Substitutions in a minibinder against tRNA (cytidine(34)-2'-O)-methyltransferase

Target methyltransferase sequence: MFNIVLFEPEIPPNTGNIIRVCANTGCRLHLIEPLGFELDDKRLRRAGLDYGEWQSVVTHANWDAFIKQQAPERLWALSTKGTKFHHEVSIGEGDYLVFGPETRGLPMEILEYITFDNVLRIPMLPNSRSMNLSNAASVMVYEAWRQLGFAGSK

Starting binder sequence, 86 residues: SRYLNVEVELLSKKKKEIFRFLAEKGKNERKLLRFEGETYVVLVYAENKIEKIFYLGKKIFDGKLELGESVVVTYEGVEVKVILSN

Structure prediction before any mutation:
């Protein structure tokens, strides 16, 4: 399926919800430190995640450590700075979908690394509020999976 | 021509490697080069130039390398030389 990457996530319930979505869809979840919470945080543990759901979660000390370990070839960033909608590109098996911290977004250096051609946004009505991180991740996972014809689903 | 010839020379105390490839003009491209288990990224932006070089995820060059020019950057004991030609 896909790799979901949370860069320095800040809000435990958002991460908890995304772990669940990754488990439901067969995505691997990467958390890039520093986290705004501990992995044993009660607010995260309230998501009720089982042992198997936690096994799909990988942590990385920083962006460089992530790049070194994963050597990702195809990266997509979700950012309001994107000029393409999520459905206008071809997302492939094993691709990396990168999301920024809830209050800051992705740093410019990461967007430059990914290249602006691969910076996406989700269509929204004009003047709408920003989308919650867990909602954005869920939308992106299901659009990417739709592009694969929901392969492996029932 | 639609392409730039890009040569990248990577030199450490242990070894030297040379990479040559074509970069398409008018596109933002990432080229991933592996040296001594490390990964480098070379970005080519529109208009015949290299604008950024990364060592892993760290930006080590932010400028405008033009056709016929070369740049040398040293980072963590590795010398990165990039040469552009037509």
């Amino acid at each position: 399926m896909f790799n979901i990457v949370l860069f320095e996530p800040e809000i435990p319930p958002n991460t908890g919800n995304i772990i669940r979505v990754c488990a439901n869809t067969g995505c691997r979840l990467h958390l890039i430190e520093p986290l705004g919470f501990e992995l044993d945080d009660k607010r995260l543990r309230r998501a009720g995640l089982d042992y198997g759901e936690w096994q799909s979660v990988v942590t990385h000390a920083n962006w460089d450590a992530f790049i070194k370990q994963q050597a990702p070839e195809r990266l997509w960033a979700l950012s309001t700075k994107g000029t393409k909608f999520h459905h206008e590109v071809s997302i492939g098996e094993g691709d990396y979908l990168v999301f920024g911290p809830e209050t800051r977004g992705l740093p410019m250096e990461i967007l430059e690394y990914i290249t602006f051609d691969n910076v996406l946004r989700i269509p929204m009505l004009p003047n709408s509020r920003s989308m919650n991180l867990s909602n954005a991740a869920s939308v992106m996972v299901y659009e990417a999976w739709r592009q694969l014809g929901f392969a492996g689903s029932k | 021509s639609r392409y730039l010839n890009v040569e990248v020379e990577l030199l450490s105390k242990k070894k030297k490697e040379i990479f040559r490839f074509l970069a398409e003009k008018g596109k933002n491209e990432r080229k991933l080069l592996r040296f001594e288990g490390e990964t480098y990224v070379v970005l080519v932006y529109a208009e015949n130039k290299i604008e950024k070089i990364f060592y892993l995820g760290k930006k080590i060059f932010d400028g405008k390398l033009e056709l016929g020019e070369s740049v040398v950057v040293t980072y963590e004991g590795v010398e990165v030389k990039v040469i552009l030609s037509n």

The site on the target spans two helical stretches, one carrying W63, D64, I67 and K68 and the other E109, E112, Y113 and I114. Beside them lie strand residue L75 and loop residues A71, P72, E73, T115 and D117. The binder meets this largely acidic surface with its strands and loops. All structures and outcomes here are computed, so any statement about binding is a prediction with no experiment behind it.

Each step makes two substitutions in the running best, initially the starting binder, and is compared with it. Substituted residues always belong to the binder.

1. N28Q with F54L is inferior by the score. In the starting binder, loop residue N28 hydrogen-bonds to target D117, and strand residue F54 rests against target E112 and Y113. The variant has no reliable placement on the target. The longer amide may overshoot its partner, or leucine may cover less surface than the ring.

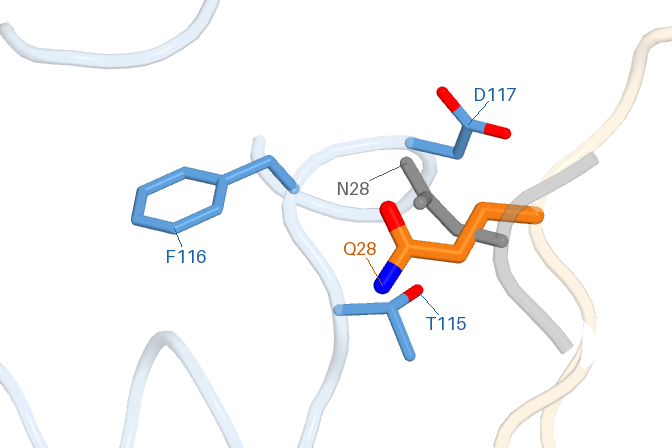
N28Q near target T115, F116 and D117, with the old side chain gray, the new one orange and target residues blue. Here and below, any dashes link polar atoms that lie close in one sampled model; the description keeps to bonds found in a majority of the models.

2. T39I with I53V is far superior by the score and becomes the running best. Neither original strand residue holds a steady target contact, nor does V53, but I39 packs against target I67, K68 and A71. A larger, nonpolar side chain suits this patch and is the likelier source of the gain. Binder R30 also gains a hydrogen bond to target Y113 and loses one to the backbone of P72.

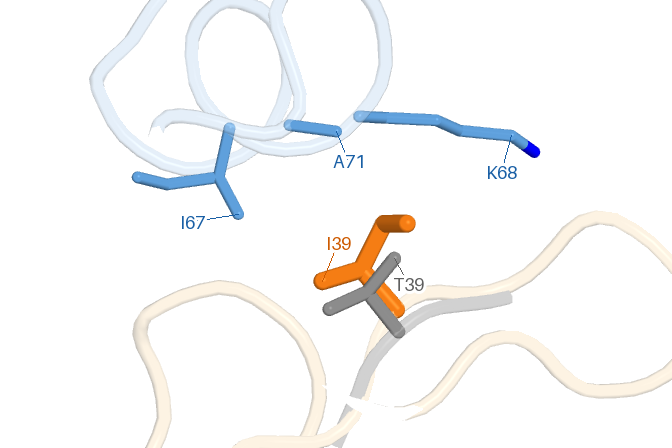
T39I beside target I67, K68 and A71.

3. N28W with G57L proves far inferior by the score. Binder N28 bonds to target D117, while the backbone of loop residue G57 bonds to target D64. With both enlarged, the complex cannot be modelled with confidence. Glycine fits tight spaces and unusual turns, so leucine may crowd or reshape the loop, though this pair alone cannot assign blame.

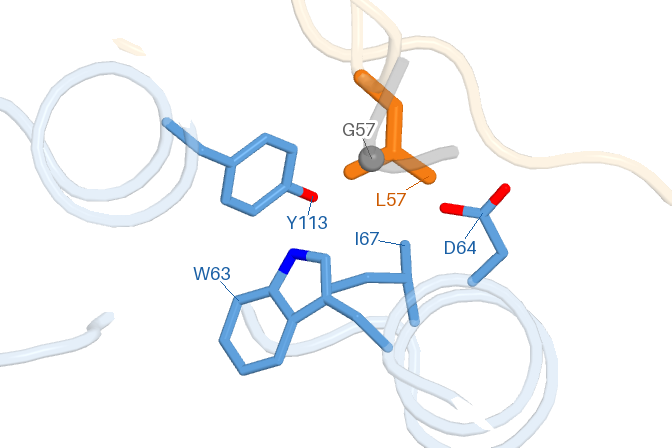
G57L, overlaid on the earlier pose, with target W63, D64, I67 and Y113.

4. Y45D with I50E is superior by the score, and both are carried forward. Y45 only grazes target E112, and I50, D45 and E50, all strand residues, make no steady target contact. Binder N28 adds a backbone hydrogen bond to target D117, but the contacts at the substituted positions do not explain the gain.

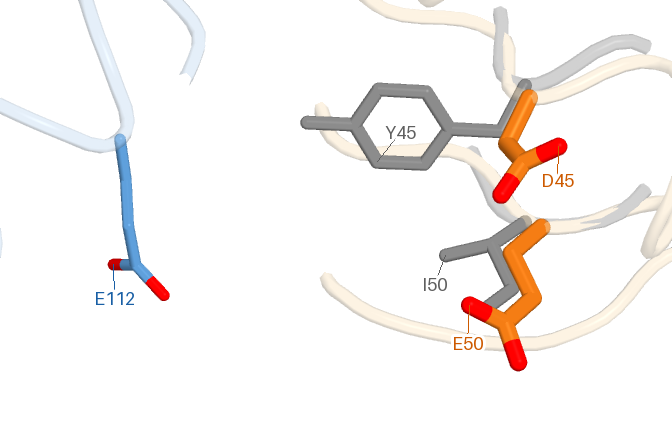
Y45D and I50E with target E112.

5. L43R with L56K comes out far inferior by the score. Strand residue L43 brushes target E112 and Y113, and loop residue L56 nestles against target D64, I67 and K68. No dependable binding mode remains. Lysine at 56 plausibly fits the nonpolar parts of that patch less well, and it brings a positive charge toward K68.

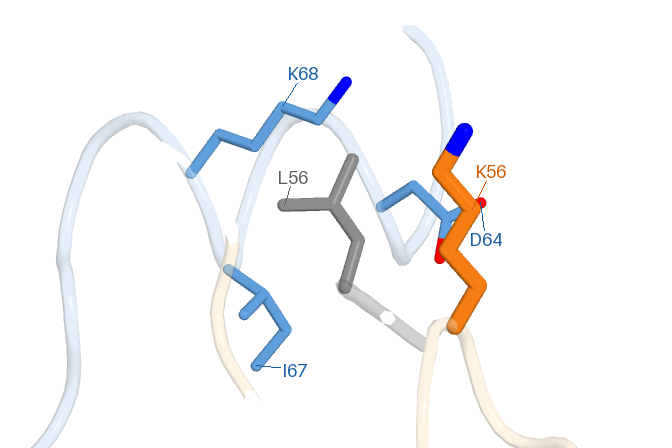
L56K beside target D64, I67 and K68.

6. By the score, N28H with K52R is far inferior. Binder N28 holds target D117 through both backbone and side chain, whereas strand residue K52 only skims target E112. The variant's position is uncertain. Histidine changes the hydrogen-bonding geometry and arginine enlarges the charged group, but the contacts do not reveal which matters.

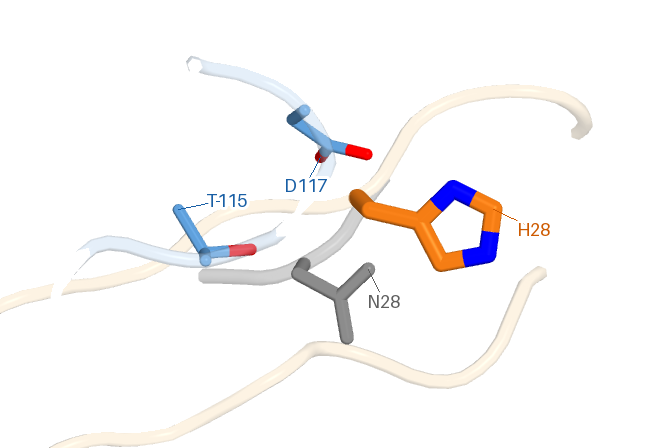
N28H, overlaid on the earlier pose, with target T115 and D117.

7. R34V with L56F is far inferior by the score. Strand residue R34 has only a glancing contact with target A71, while L56 is seated on target D64, I67 and K68. The variant finds no convincing fit. Phenylalanine keeps position 56 nonpolar, so if that substitution is responsible, shape matters there as well as chemistry.

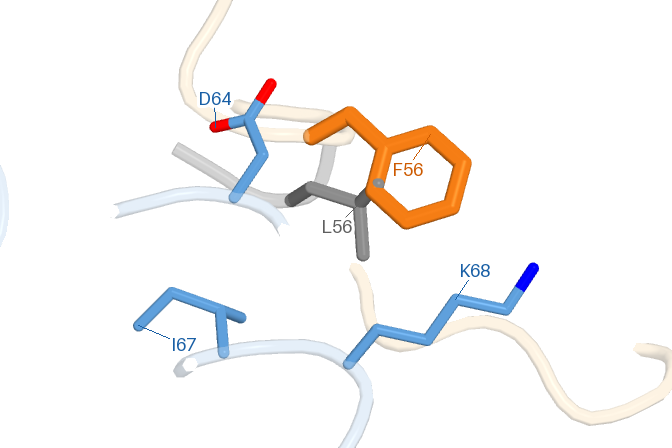
L56F, overlaid on the earlier pose, with target D64, I67 and K68.

8. N28W with G57L, now made in the running best from step 4, is again far inferior by the score. The bonds from binder N28 to target D117 and from G57 to target D64 give way to an unresolved interface. The intervening Y45D and I50E evidently do not rescue this pair.

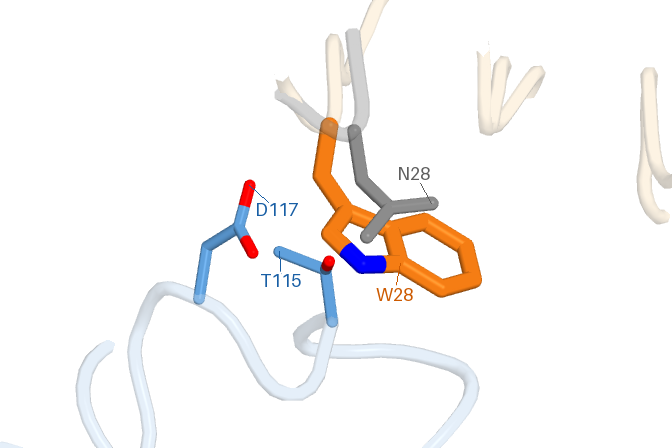
N28W, overlaid on the earlier pose, with target T115 and D117.

9. R30P with K59R yields a design far inferior by the score. Strand residue R30 hydrogen-bonds to the backbones of target E73 and Y113 and also packs against Y113. K59, on another strand, has a backbone bond to target E109 and a salt bridge to E112. Neither new residue can be placed reliably. Proline lacks arginine's hydrogen-bond donors and tends to disrupt strands, making it the stronger suspect.

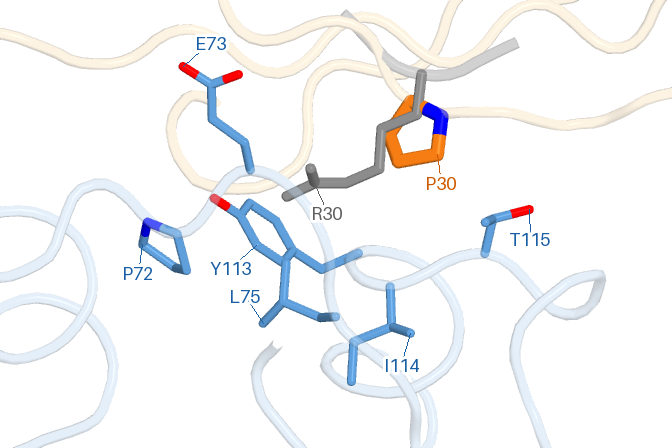
R30P, overlaid on the earlier pose, with target P72, E73, L75, Y113, I114 and T115.

10. K27Y with I39Q is far inferior by the score. Loop residue K27 makes slight contact with target D117, and I39 covers target I67, K68 and A71. The model no longer settles on an interface. Glutamine restores polarity to position 39, so the result fits the idea from step 2 that this patch prefers a hydrophobic partner, although K27Y may contribute.

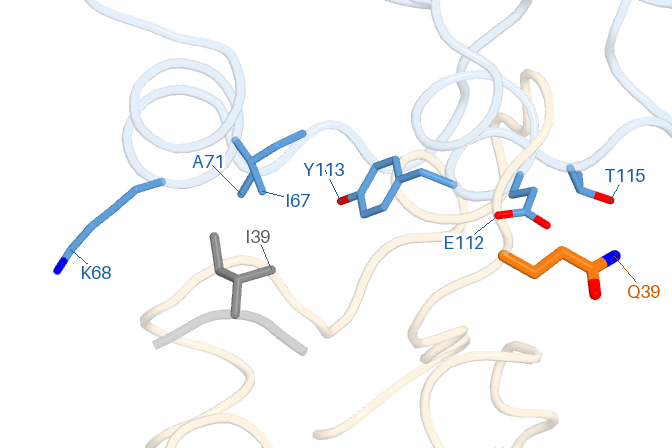
I39Q, overlaid on the earlier pose, with target I67, K68, A71, E112, Y113 and T115.

11. The score rates L56Q with K58E far inferior. L56 packs against target D64, I67 and K68, and strand residue K58 sits at the fringe of target D64 and E109. No trustworthy arrangement emerges. Glutamine may weaken the packing, while glutamate puts a negative charge near two target acids.

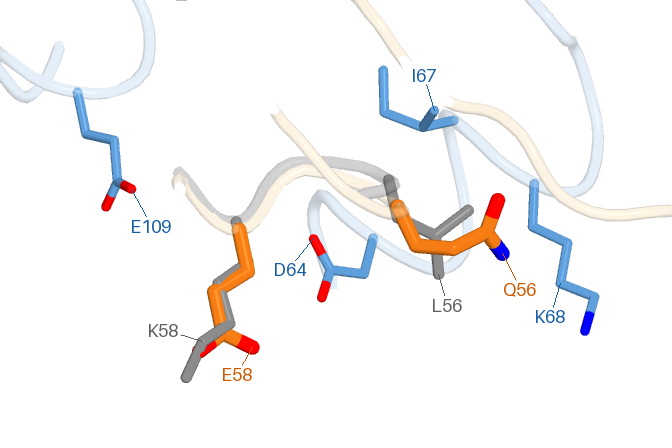
L56Q and K58E, overlaid on the earlier pose, with target D64, I67, K68 and E109.

12. F54E with K59R is far inferior by the score. Binder F54 lies against target E112 and Y113, and K59 pairs with the same E112. The variant has no well-defined binding mode. Trading an aromatic ring for an acid beside E112 probably costs packing and adds repulsion. K59R preserves charge, but having also appeared in step 9, it cannot be assumed harmless.

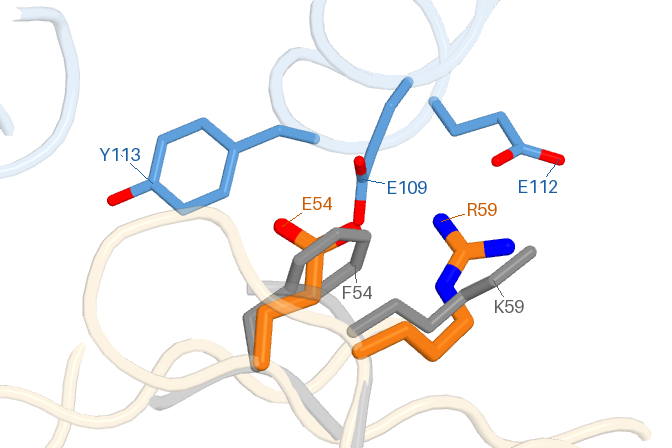
F54E and K59R, overlaid on the earlier pose, with target E109, E112 and Y113.

13. E38S with L56N is inferior by the score. Strand residue E38 forms a salt bridge with target K68, which the short, neutral serine hardly reaches. N56 keeps leucine's packing on K68 but loses target D64 and I67. Farther away, binder N28 loses its backbone bond and packing with target D117, and R30 its packing on Y113. Although binder K59 gains packing on target E109, the interface appears to loosen overall.

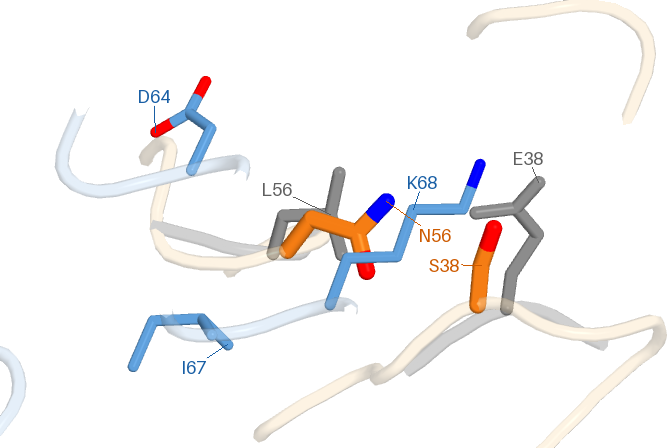
L56N and E38S with target D64, I67 and K68.

14. K27S with G57D turns out far inferior by the score. Binder K27 is marginal to target D117, whereas the G57 backbone bonds to target D64. The variant cannot be positioned with confidence. Like leucine before it, aspartate adds a side chain where there may be no room, and it also carries the same charge as D64.

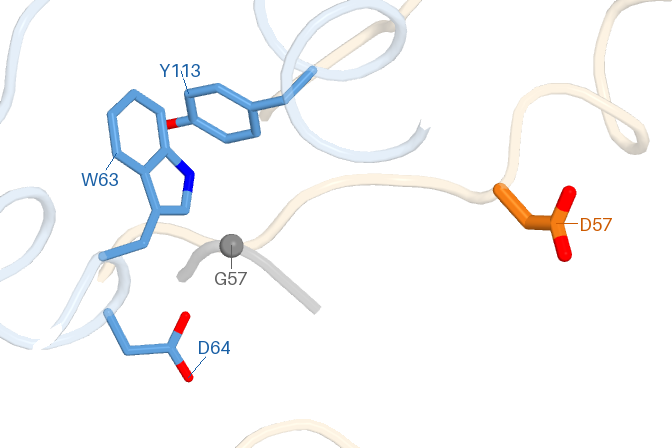
G57D, overlaid on the earlier pose, with target W63, D64 and Y113.

15. R30E with L32M is far inferior by the score. Binder R30 bonds to the backbones of target E73 and Y113, and its strand neighbour L32 leans on target A71 and E73. The predicted interface becomes unreliable. Glutamate cannot donate hydrogen bonds to backbone carbonyls as arginine does, a likelier cause than the mild change to methionine.

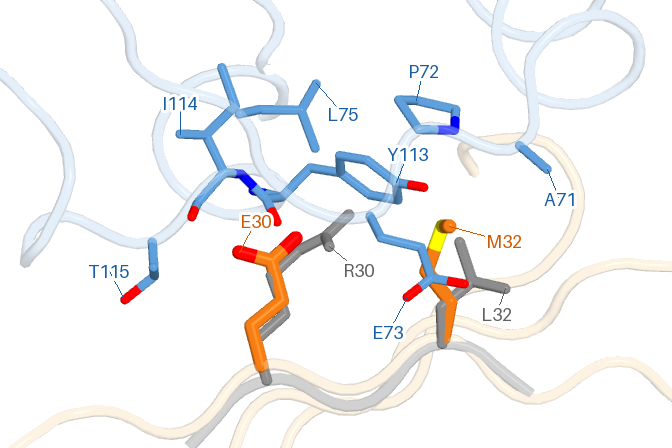
R30E and L32M, overlaid on the earlier pose, with target A71, P72, E73, L75, Y113, I114 and T115.

16. N28W with V72T is superior by the score and becomes the running best. W28 gives up asparagine's side-chain bond and packing with target D117, keeps the backbone bond, and lays its ring against target T115. Binder R30 and L43 now also pack on T115, and K52 forms a salt bridge with target E112. Binder strand position 72 has no steady target contact before or after. The added packing plausibly explains the gain, and it points to G57L as the problem in steps 3 and 8, though an indirect effect of V72T remains possible.

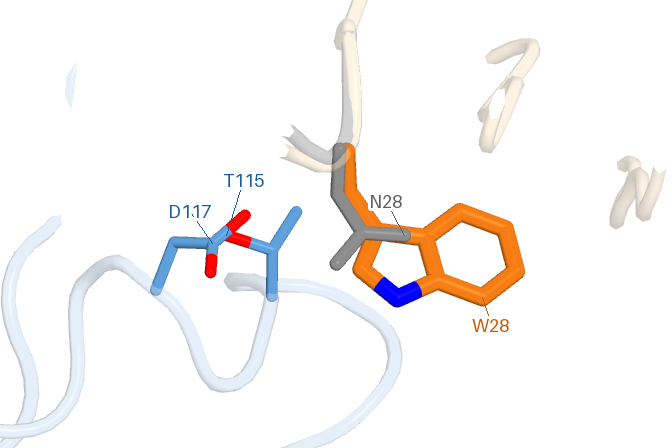
N28W beside target T115 and D117.

17. K27E with L56E is far inferior by the score. Where K27 merely grazes target D117, E27 presses against that like charge while forming a salt bridge with target K84. E56 packs on target K68 and forms a salt bridge with it, but loses leucine's contact with I67 and sits near acidic D64. Repulsion and lost packing appear to outweigh the new ion pairs.

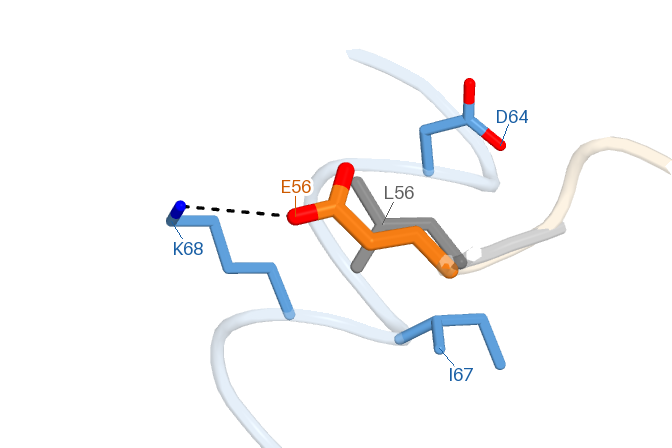
L56E beside target D64, I67 and K68.

18. By the score, F54Y with G57V is far inferior. Binder F54 packs on target E112 and Y113, and the G57 backbone bonds to target D64. No credible complex results. Tyrosine adds only a hydroxyl, whereas branched valine is poorly suited to replace a loop glycine. The leucine and aspartate variants also cast suspicion on position 57.

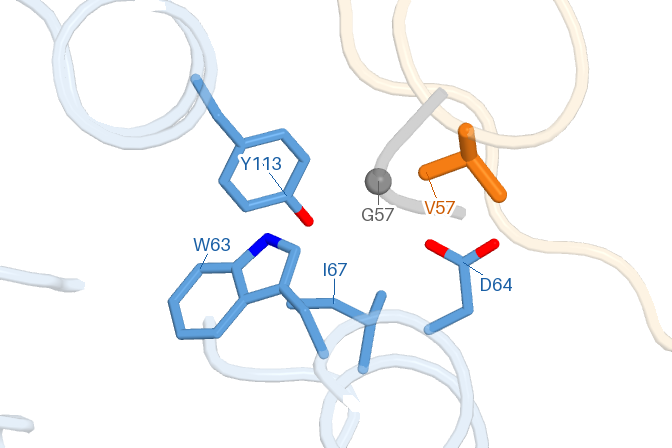
G57V, overlaid on the earlier pose, with target W63, D64, I67 and Y113.

19. L43E with F54L is far inferior by the score. Binder L43 rests on target T115, and F54 on target E112 and Y113. The variant's placement is in doubt. Glutamate brings charge into a packing position and leucine removes the aromatic face, so either could thin the contact with this part of the site.

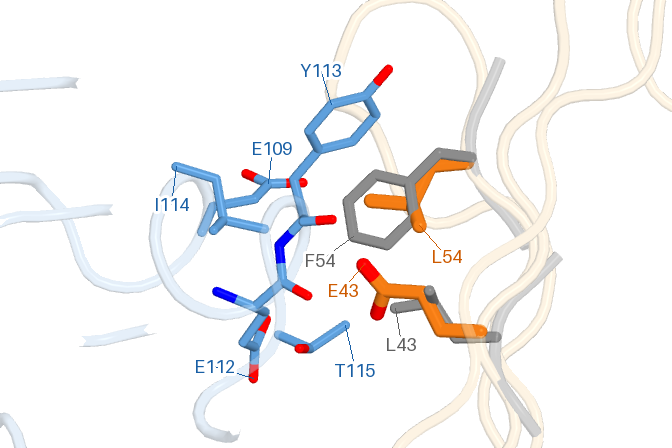
F54L and L43E, overlaid on the earlier pose, with target E109, E112, Y113, I114 and T115.

The best design overall comes from step 16 and carries N28W, T39I, Y45D, I50E, I53V and V72T. It is far superior to the start by the score, and its interface is predicted with confidence.

Final binder sequence: SRYLNVEVELLSKKKKEIFRFLAEKGKWERKLLRFEGEIYVVLVDAENKEEKVFYLGKKIFDGKLELGESVTVTYEGVEVKVILSN

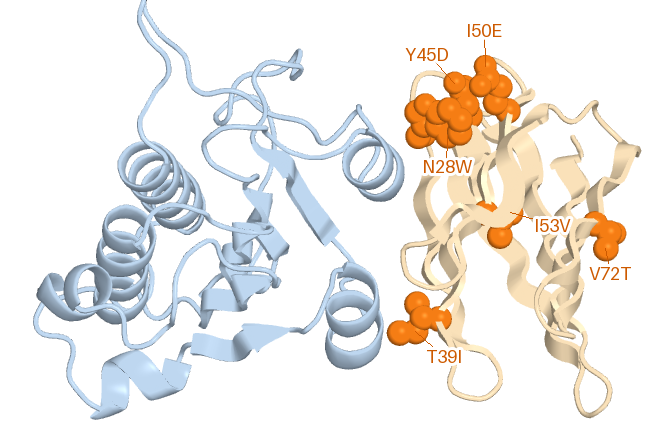
The final complex, with the target pale blue, the binder pale orange and side chains that differ from the start as orange spheres.

Against this target, the predictions favor nonpolar packing edged by well-placed polar bonds. Binder I39 and L56 supply branched hydrophobic side chains for the patch around target I67 and K68, with L32 on A71. Binder F54 and V41 cover target Y113, while W28 and L43 cover T115. Binder R30 provides a long hydrogen-bond donor for the target backbone at P72, E73 and Y113. Complementary charges pair binder E38 with target K68, and binder K52 and K59 with target E112. The backbones of binder residues 28, 57 and 59 bond to target D117, D64 and E109, respectively.

The predictions argue against replacing binder G57, R30, F54 or L56, making position 39 polar, or adding acids beside target D64, E112 and D117, even when a salt bridge comes with them. Because every substitution has a partner in its step, these preferences are inferences, firmest where several different replacements point the same way.